User: Here is the target, a carboxypeptidase-like regulatory domain-containing protein from Streptomyces: MGSGALRKSTEAEPQAAYASAEGAPAPVPATSGPSIDGQVRDAEGTGVDGATLTLISQTGRQLGRTVTRSDGWYSMPTPGSGSYVLTAAADGHQPRAATLEVGEEPLAYDVLLAGTSGPDDEDVSRAR

And here is the starting design, an 80-residue minibinder: SMKDVMKEFLRPVKGEVKRRIEKLIDEAWDAGQKGDRERQLKIAKKLLKVLKENEKFKQYFEPIIIMVEAMIKGIEEQNN

Backbone model:
């Protein structure tokens, strides 16, 4: 195992899992638990490409992470029913978080990311 | 981890309030890693107060508040 290798195989092949969509119907004919699916949109209603969603347990453990497609769609598998926190973030947008209760069925959840306005909001007050 | 996500959300925030919040995040995470639930809860409640008091950065703090509130609720329900 070689000296050094040892990190629970996270280093082994994290990317290979993404190719599961190619040969068969749905990558999960098995029941790996429910999922959260939806779209991340900006304030104009346009899907946000490249937004990162992170699923977090109630104890603060990161359970998974996915990135939206070009239309802003995402799918986040969950390890079972229960309460979770889902976060979403993208460049140029305010990040969001929500607590979601997931049951036995897939949960549809859409996220709205507004644009950021940094500490320079003072420009508005100065306009007077 | 939740800690890392919170810090990513804080990148646009500047000044001493950012440092206060990051310190509390680190302390709460450390307590959680050590299983010190009582300390984790105390720090998380303090963090929530600091976030809610700072109206100027409220839009950046809202998702962090959501995460901290969820953590507090989870810890308190386990202590029952």
């Amino acid at each position: 195992m070689g000296s050094g290798a040892l990190r629970k195989s996270t280093e082994a092949e994290p990317q290979a899992a993404y190719a599961s969509a190619e040969g068969a119907p749905a990558p999960v004919p098995a029941t790996s638990g429910p999922s959260i699916d939806g779209q991340v949109r900006d304030a104009e209603g346009t899907g946000v490409d490249g937004a990162t969603l992170t699923l977090i347990s109630q104890t603060g453990r990161q359970l998974g992470r996915t990135v939206t497609r070009s239309d802003g769609w995402y799918s986040m598998p969950t390890p079972g029913s229960g309460s979770y926190v889902l976060t979403a973030a993208a460049d140029g947008h305010q990040p969001r978080a929500a607590t979601l209760e997931v049951g036995e069925e897939p949960l549809a959840y859409d996220v709205l990311l507004a644009g950021t306005s940094g500490p320079d909001d003072e420009d508005v007050s100065r306009a007077r | 981890s939740m800690k890392d996500v919170m810090k990513e959300f804080l990148r646009p925030v500047k000044g001493e309030v950012k440092r206060r919040i990051e310190k509390l995040i680190d302390e709460a995470w450390d307590a959680g890693q050590k299983g010190d639930r009582e300390r984790q809860l105390k720090i998380a409640k303090k963090l929530l107060k600091v976030l809610k008091e700072n109206e100027k950065f409220k839009q950046y703090f809202e998702p962090i508040i959501i995460m901290v509130e969820a953590m507090i609720k989870g810890i308190e329900e386990q202590n029952n």

Where does it sit on the target?

Advisor: Structures and effects alike are computed predictions here, with no lab measurement behind them. The binder lies across target strands bearing I56, T87, R96, A97 and A98, and the loops around them. At its N-terminus, S1 hydrogen-bonds through the backbone to target Q62. From helix 1, M2 meets target I56 and G60, V5 meets T87, and F9 meets T87 and P95. From helix 4, Q59 reaches target Q94 and S117, P63 covers P95 to A97, I66 covers A97 and A98, and M67 rests on T87.

User: Every mutation I ask about is in the binder and is compared with the incumbent, the best design so far. What do W29Q and I66L do together?

Advisor: The pair is predicted to be strongly deleterious, leaving no reliable pose. W29, in helix 2, only grazes target G60, while I66 lies against target A97 and A98. Leucine branches differently and may fit those small side chains poorly, but losing the tryptophan could also disturb the fold. The starting design remains the incumbent.

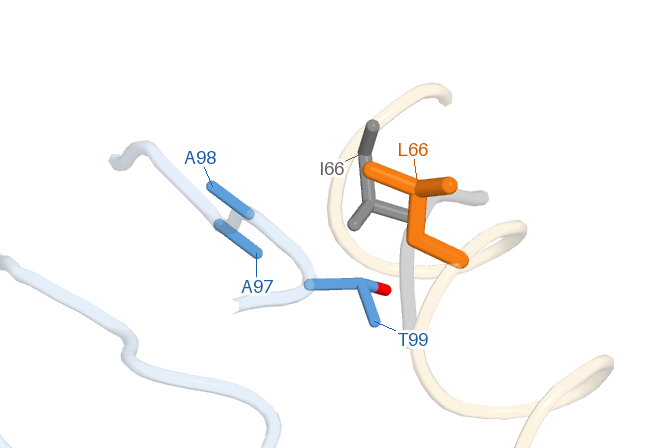
I66L beside target A97, A98 and T99, with the old side chain gray, the new one orange and target residues blue. Dashes in these pictures mark polar contacts in a single prediction; the text goes by what most predictions agree on, which may be fewer bonds.

User: What about M67L?

Advisor: It is predicted to destabilize the complex and is dropped. Leucine keeps methionine's contact with target T87 and adds V85, so touching more residues is no guarantee of improvement. A flexible, unbranched chain may settle better against this strand.

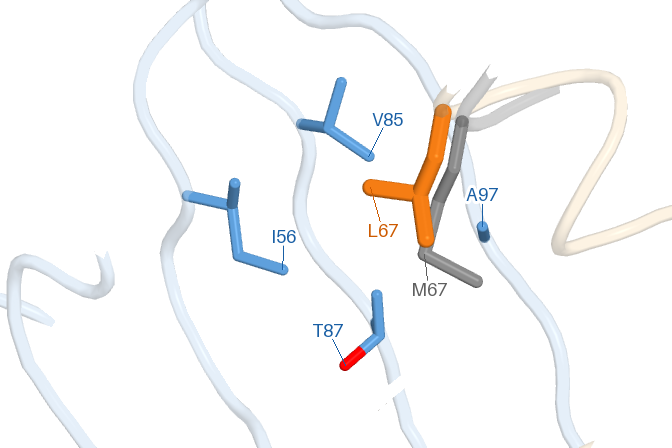
M67L with target I56, V85, T87 and A97.

User: And Q59K?

Advisor: The prediction is neutral, so the incumbent stays. Lysine still lies against target Q94 but gives up glutamine's hydrogen bonds to Q94 and S117, which suggests those bonds contribute little.

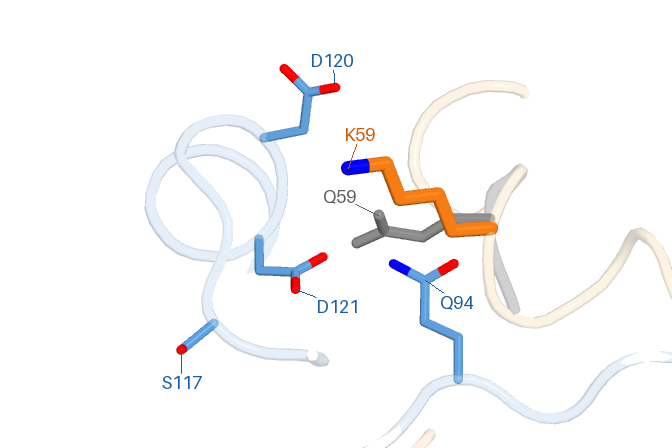
Q59K near target Q94, S117, D120 and D121.

User: How does S1W fare?

Advisor: This mutation is predicted to be neutral and is not kept. The backbone hydrogen bond to target Q62 survives, and the ring adds contact with target G60 and R61. Packing at a presumably mobile chain end may be worth little.

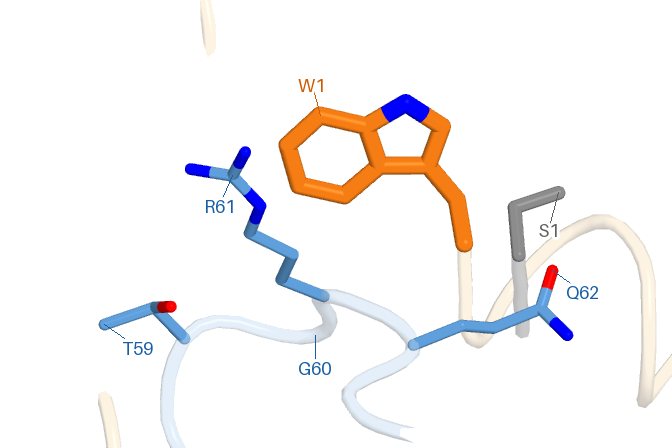
S1W alongside target T59, G60, R61 and Q62.

User: What happens with I66F plus M67F?

Advisor: Together they are predicted to destabilize the complex severely, and both are discarded. The original side chains cover target A97, A98 and T87, whereas the variant has no dependable placement. Adjacent rigid rings may be too bulky for helix 4 to lie against the strands, though neither can be blamed individually.

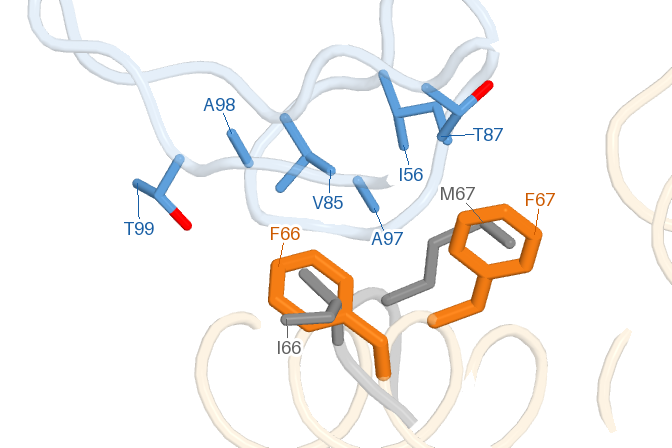
I66F and M67F with target I56, V85, T87, A97, A98 and T99.

User: And F9P?

Advisor: A strongly deleterious effect is predicted, so F9 stays. Proline retains contact with target P95 but loses T87. The pose shifts, and binder M2 loses both its packing and its backbone hydrogen bond with target G60. Proline removes the aromatic surface and lacks the amide hydrogen a helix needs, so it probably distorts helix 1 too.

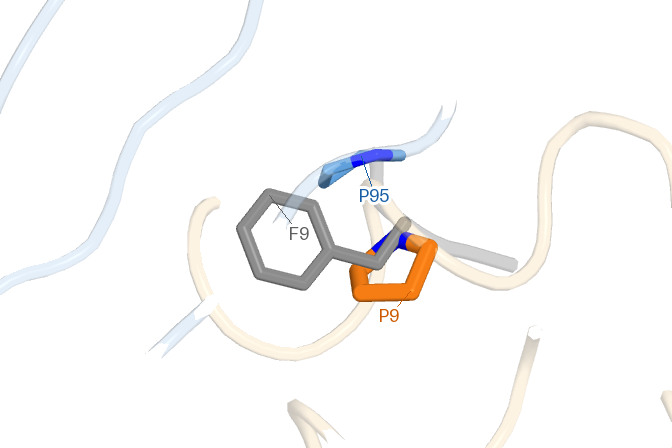
F9P near target P95, with the old binder laid onto the new pose.

User: What does E8I with Q59M give?

Advisor: The combination is predicted to be deleterious and is set aside. Position 8, in helix 1, has no consistent target contact before or after. M59 keeps the packing on target Q94 without the hydrogen bonds. Lysine loses those bonds at no apparent cost, which casts suspicion on E8I, but this round cannot separate the mutations.

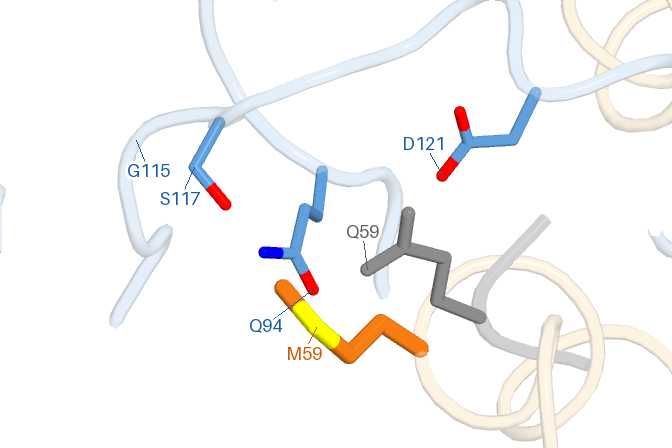
Q59M near target Q94, G115, S117 and D121.

User: What about V5T?

Advisor: Threonine here is predicted to destabilize the complex, so valine stays. Both touch target T87 and have nearly the same shape, but threonine swaps a methyl for a hydroxyl. The likely cost is burying a polar group without a partner.

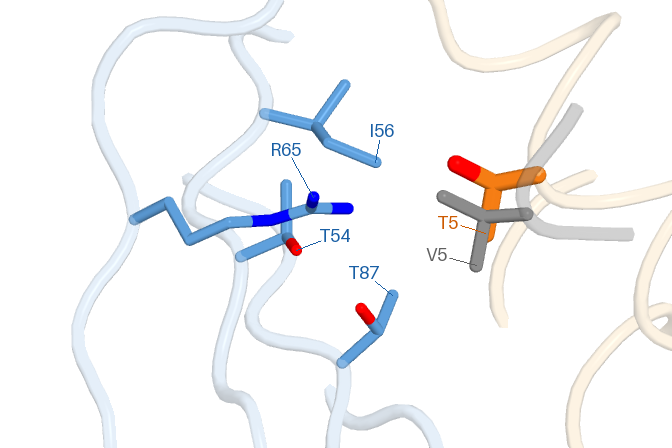
V5T among target T54, I56, R65 and T87.

User: And G74S?

Advisor: It comes out neutral in the prediction and is not adopted. In helix 4, glycine scarcely reaches target Q58, while serine rests against it. There appears to be room for a side chain, though this contact brings no evident gain.

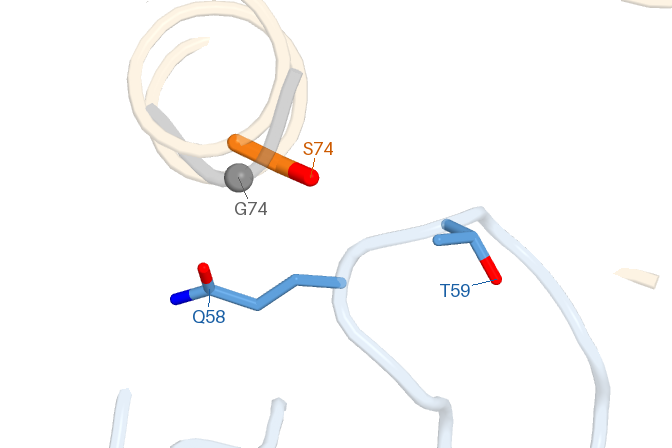
G74S beside target Q58 and T59.

User: How do K56R and P63R do together?

Advisor: They are predicted to be highly deleterious, with no trustworthy pose, and are rejected. K56, in a binder loop, has no regular target contact, but P63 sits against target P95, R96 and A97. A long cationic side chain could be crowded there, close to the target's own arginine, although K56R may contribute.

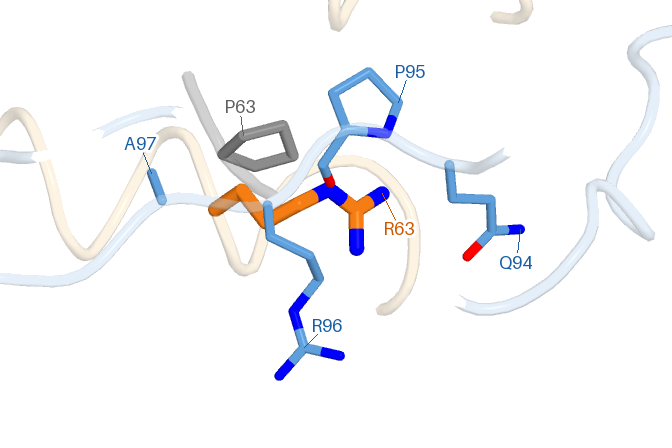
P63R with target Q94, P95, R96 and A97.

User: What about Y60Q with P63Y?

Advisor: Strong destabilization is predicted, again without a credible pose, so the incumbent stands. Y60, in helix 4, only brushes target T116 and S117. Tyrosine at 63, like arginine, puts a large group where compact proline meets the target. Crowding would fit both rounds, but neither isolates that position.

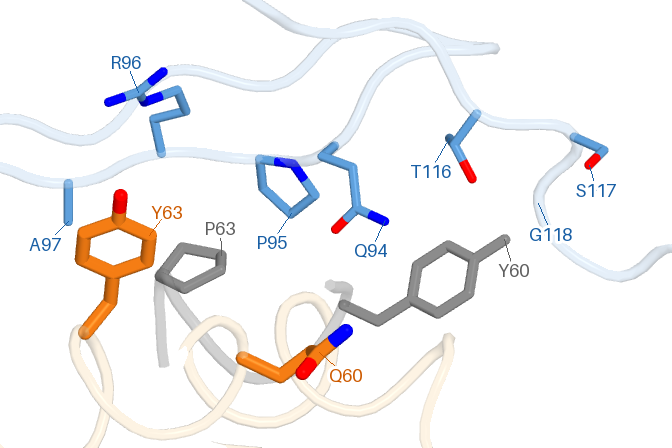
P63Y and Y60Q near target Q94 to A97 and T116 to G118.

User: And M2F?

Advisor: It is predicted to be deleterious and is not carried forward. Phenylalanine keeps the packing on target I56 and G60 and the backbone bond to G60, and binder F57 even gains contact with target V124. The contacts don't explain the decline, though a rigid ring may fit less comfortably than methionine.

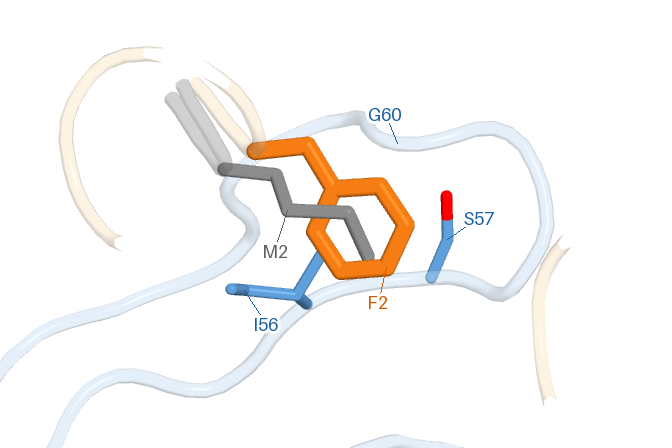
M2F beside target I56, S57 and G60.

User: What do S1H and E8H do?

Advisor: The two are predicted to destabilize the complex, and neither is kept. H1 preserves the backbone bond to target Q62, and H8 just grazes target A89, where glutamate has no lasting contact. Since position 1 tolerates tryptophan, losing the acid at 8 is a plausible but unproven cause.

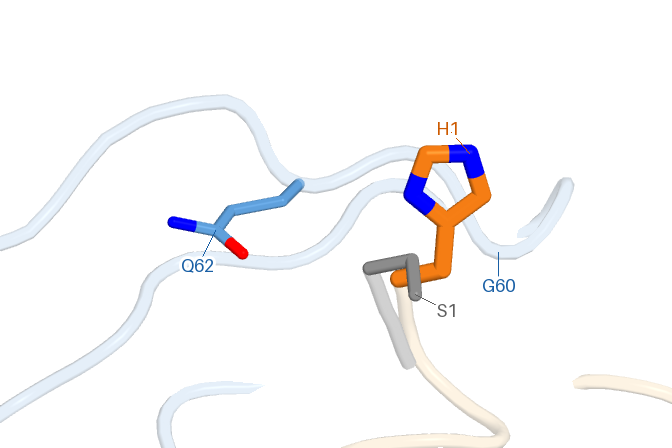
S1H near target G60 and Q62.

User: How about Q59V?

Advisor: Valine is predicted to be neutral, leaving the incumbent in place. Like lysine and methionine, it touches target Q94 without hydrogen-bonding to Q94 or S117. Those bonds again look dispensable.

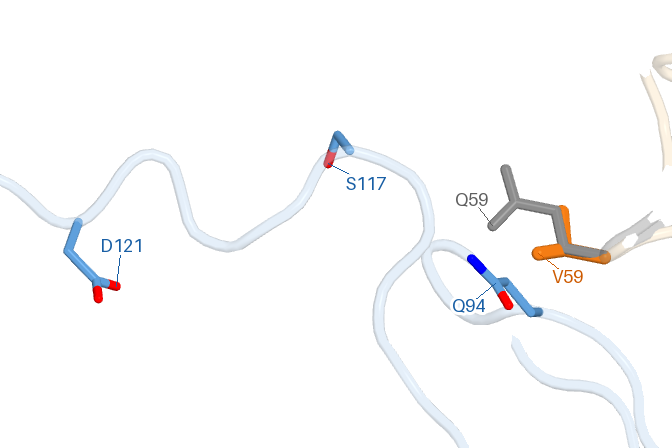
Q59V near target Q94, S117 and D121.

User: And Q40H with G74N?

Advisor: This pair is predicted to be beneficial, and the design carrying both becomes the incumbent. Position 40, in helix 3, makes no sustained target contact either way. N74 lies against target Q58, which glycine hardly reaches. Serine also does that without benefit, so asparagine's longer, polar amide may matter, but Q40H could share the credit.

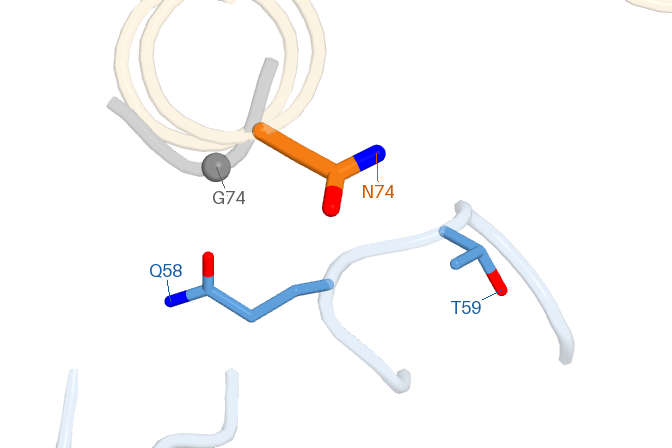
G74N beside target Q58 and T59.

User: What does G32F do to that design?

Advisor: The predicted effect is deleterious, so G32 is retained. This helix 2 glycine has no steady contact with the target, and phenylalanine only skims target T59. The ring gains little interface and may strain the binder's own packing.

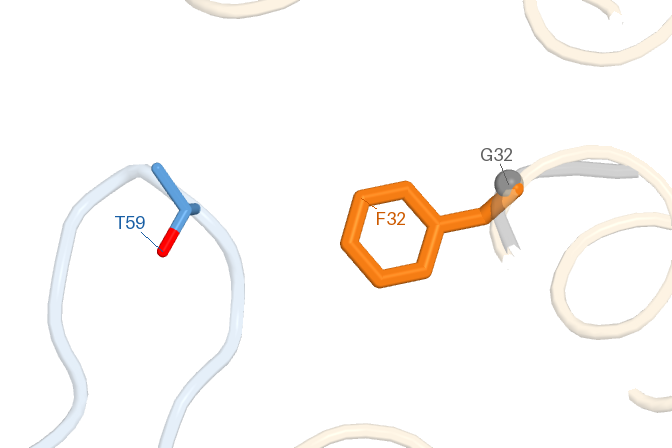
G32F near target T59, with the old binder laid onto the new pose.

User: What about I21V with P63A?

Advisor: They are predicted to stabilize the complex, and both enter the incumbent. Position 21, in helix 2, has no persistent target contact before or after. A63 keeps target P95 and R96 but loses A97, while binder Q59 and Y60 now pack against target T116. Small, helix-friendly alanine may let helix 4 settle better, consistent with the poor showing of bulky replacements, though I21V's share is unknown.

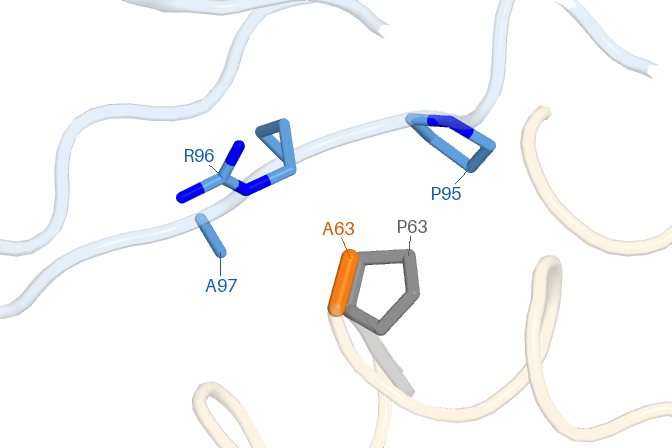
P63A with target P95, R96 and A97.

User: And E8M with I66M?

Advisor: This combination is predicted to be strongly deleterious and is discarded, as no convincing pose remains. In the incumbent, E8 now forms a salt bridge with target R65, and I66 covers target A97 and A98. Methionine offers neither the charge nor isoleucine's branched shape, and either loss could be responsible.

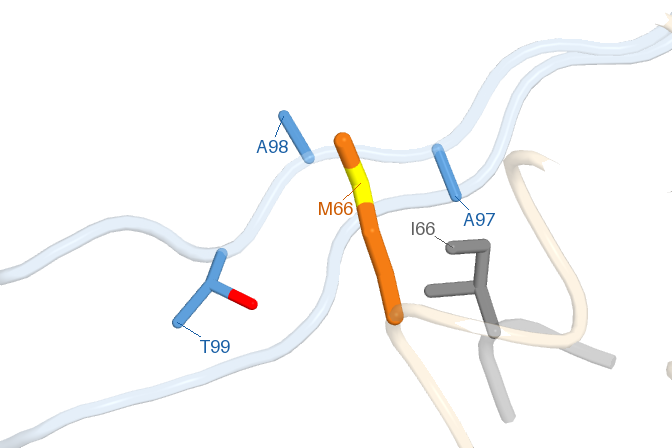
I66M beside target A97, A98 and T99.

User: How does K58R fare?

Advisor: It is predicted to be beneficial and joins the incumbent. Neither lysine nor arginine at this helix 4 position makes a steady target contact, and the charge is unchanged. The gain belongs to this mutation, but the contacts offer no explanation.

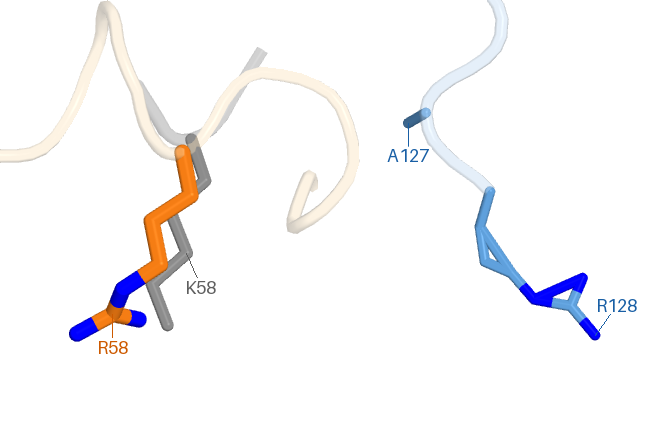
K58R near target A127 and R128.

User: Which design is best overall?

Advisor: The one carrying I21V, Q40H, K58R, P63A and G74N, which is predicted to be far better than the start and has a confidently modelled interface: SMKDVMKEFLRPVKGEVKRRVEKLIDEAWDAGQKGDRERHLKIAKKLLKVLKENEKFRQYFEAIIIMVEAMIKNIEEQNN

In its model, binder N74 hydrogen-bonds to the backbone of target Q58, and binder Q59 to that of target S117. V5 also reaches target T54 and I56, F9 reaches target A89, W29 packs against target G60, and K56 against target A127.

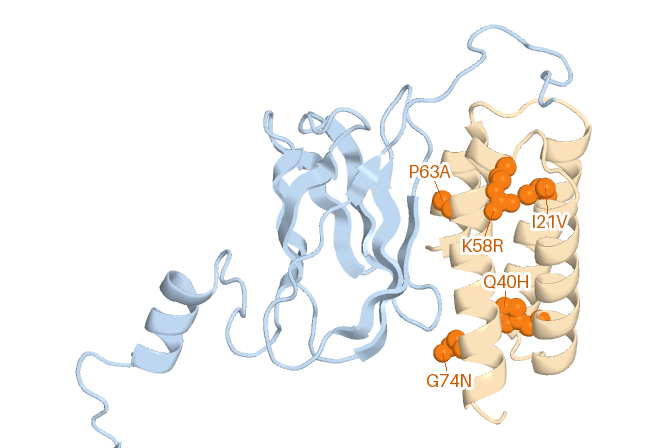
The whole final complex, with the target pale blue, the binder pale orange and side chains that differ from the start as orange spheres.

User: So what does this target want from a binder?

Advisor: The predictions favor well-fitted nonpolar side chains against its strands. On helix 1, that means flexible M2 by target I56 and G60, V5 by T87, and aromatic F9 across T87, A89 and P95. On helix 4, it means a small residue at 63 against target P95 and R96, isoleucine at 66 over A97 and A98, and methionine at 67 on T87. Around this core, they favor an acid at 8 facing target R65 and asparagine at 74 by target Q58. The evidence for 8, 63, 66 and 74 comes from paired mutations and is less certain. Arginine is favored at binder position 58 for unclear reasons, while positions 1 and 59 tolerate some variety.

The predictions disfavor proline at 9, a hydroxyl at 5, leucine at 67, phenylalanine at 2 or 32, and probably bulky side chains at 63, 66 and 67.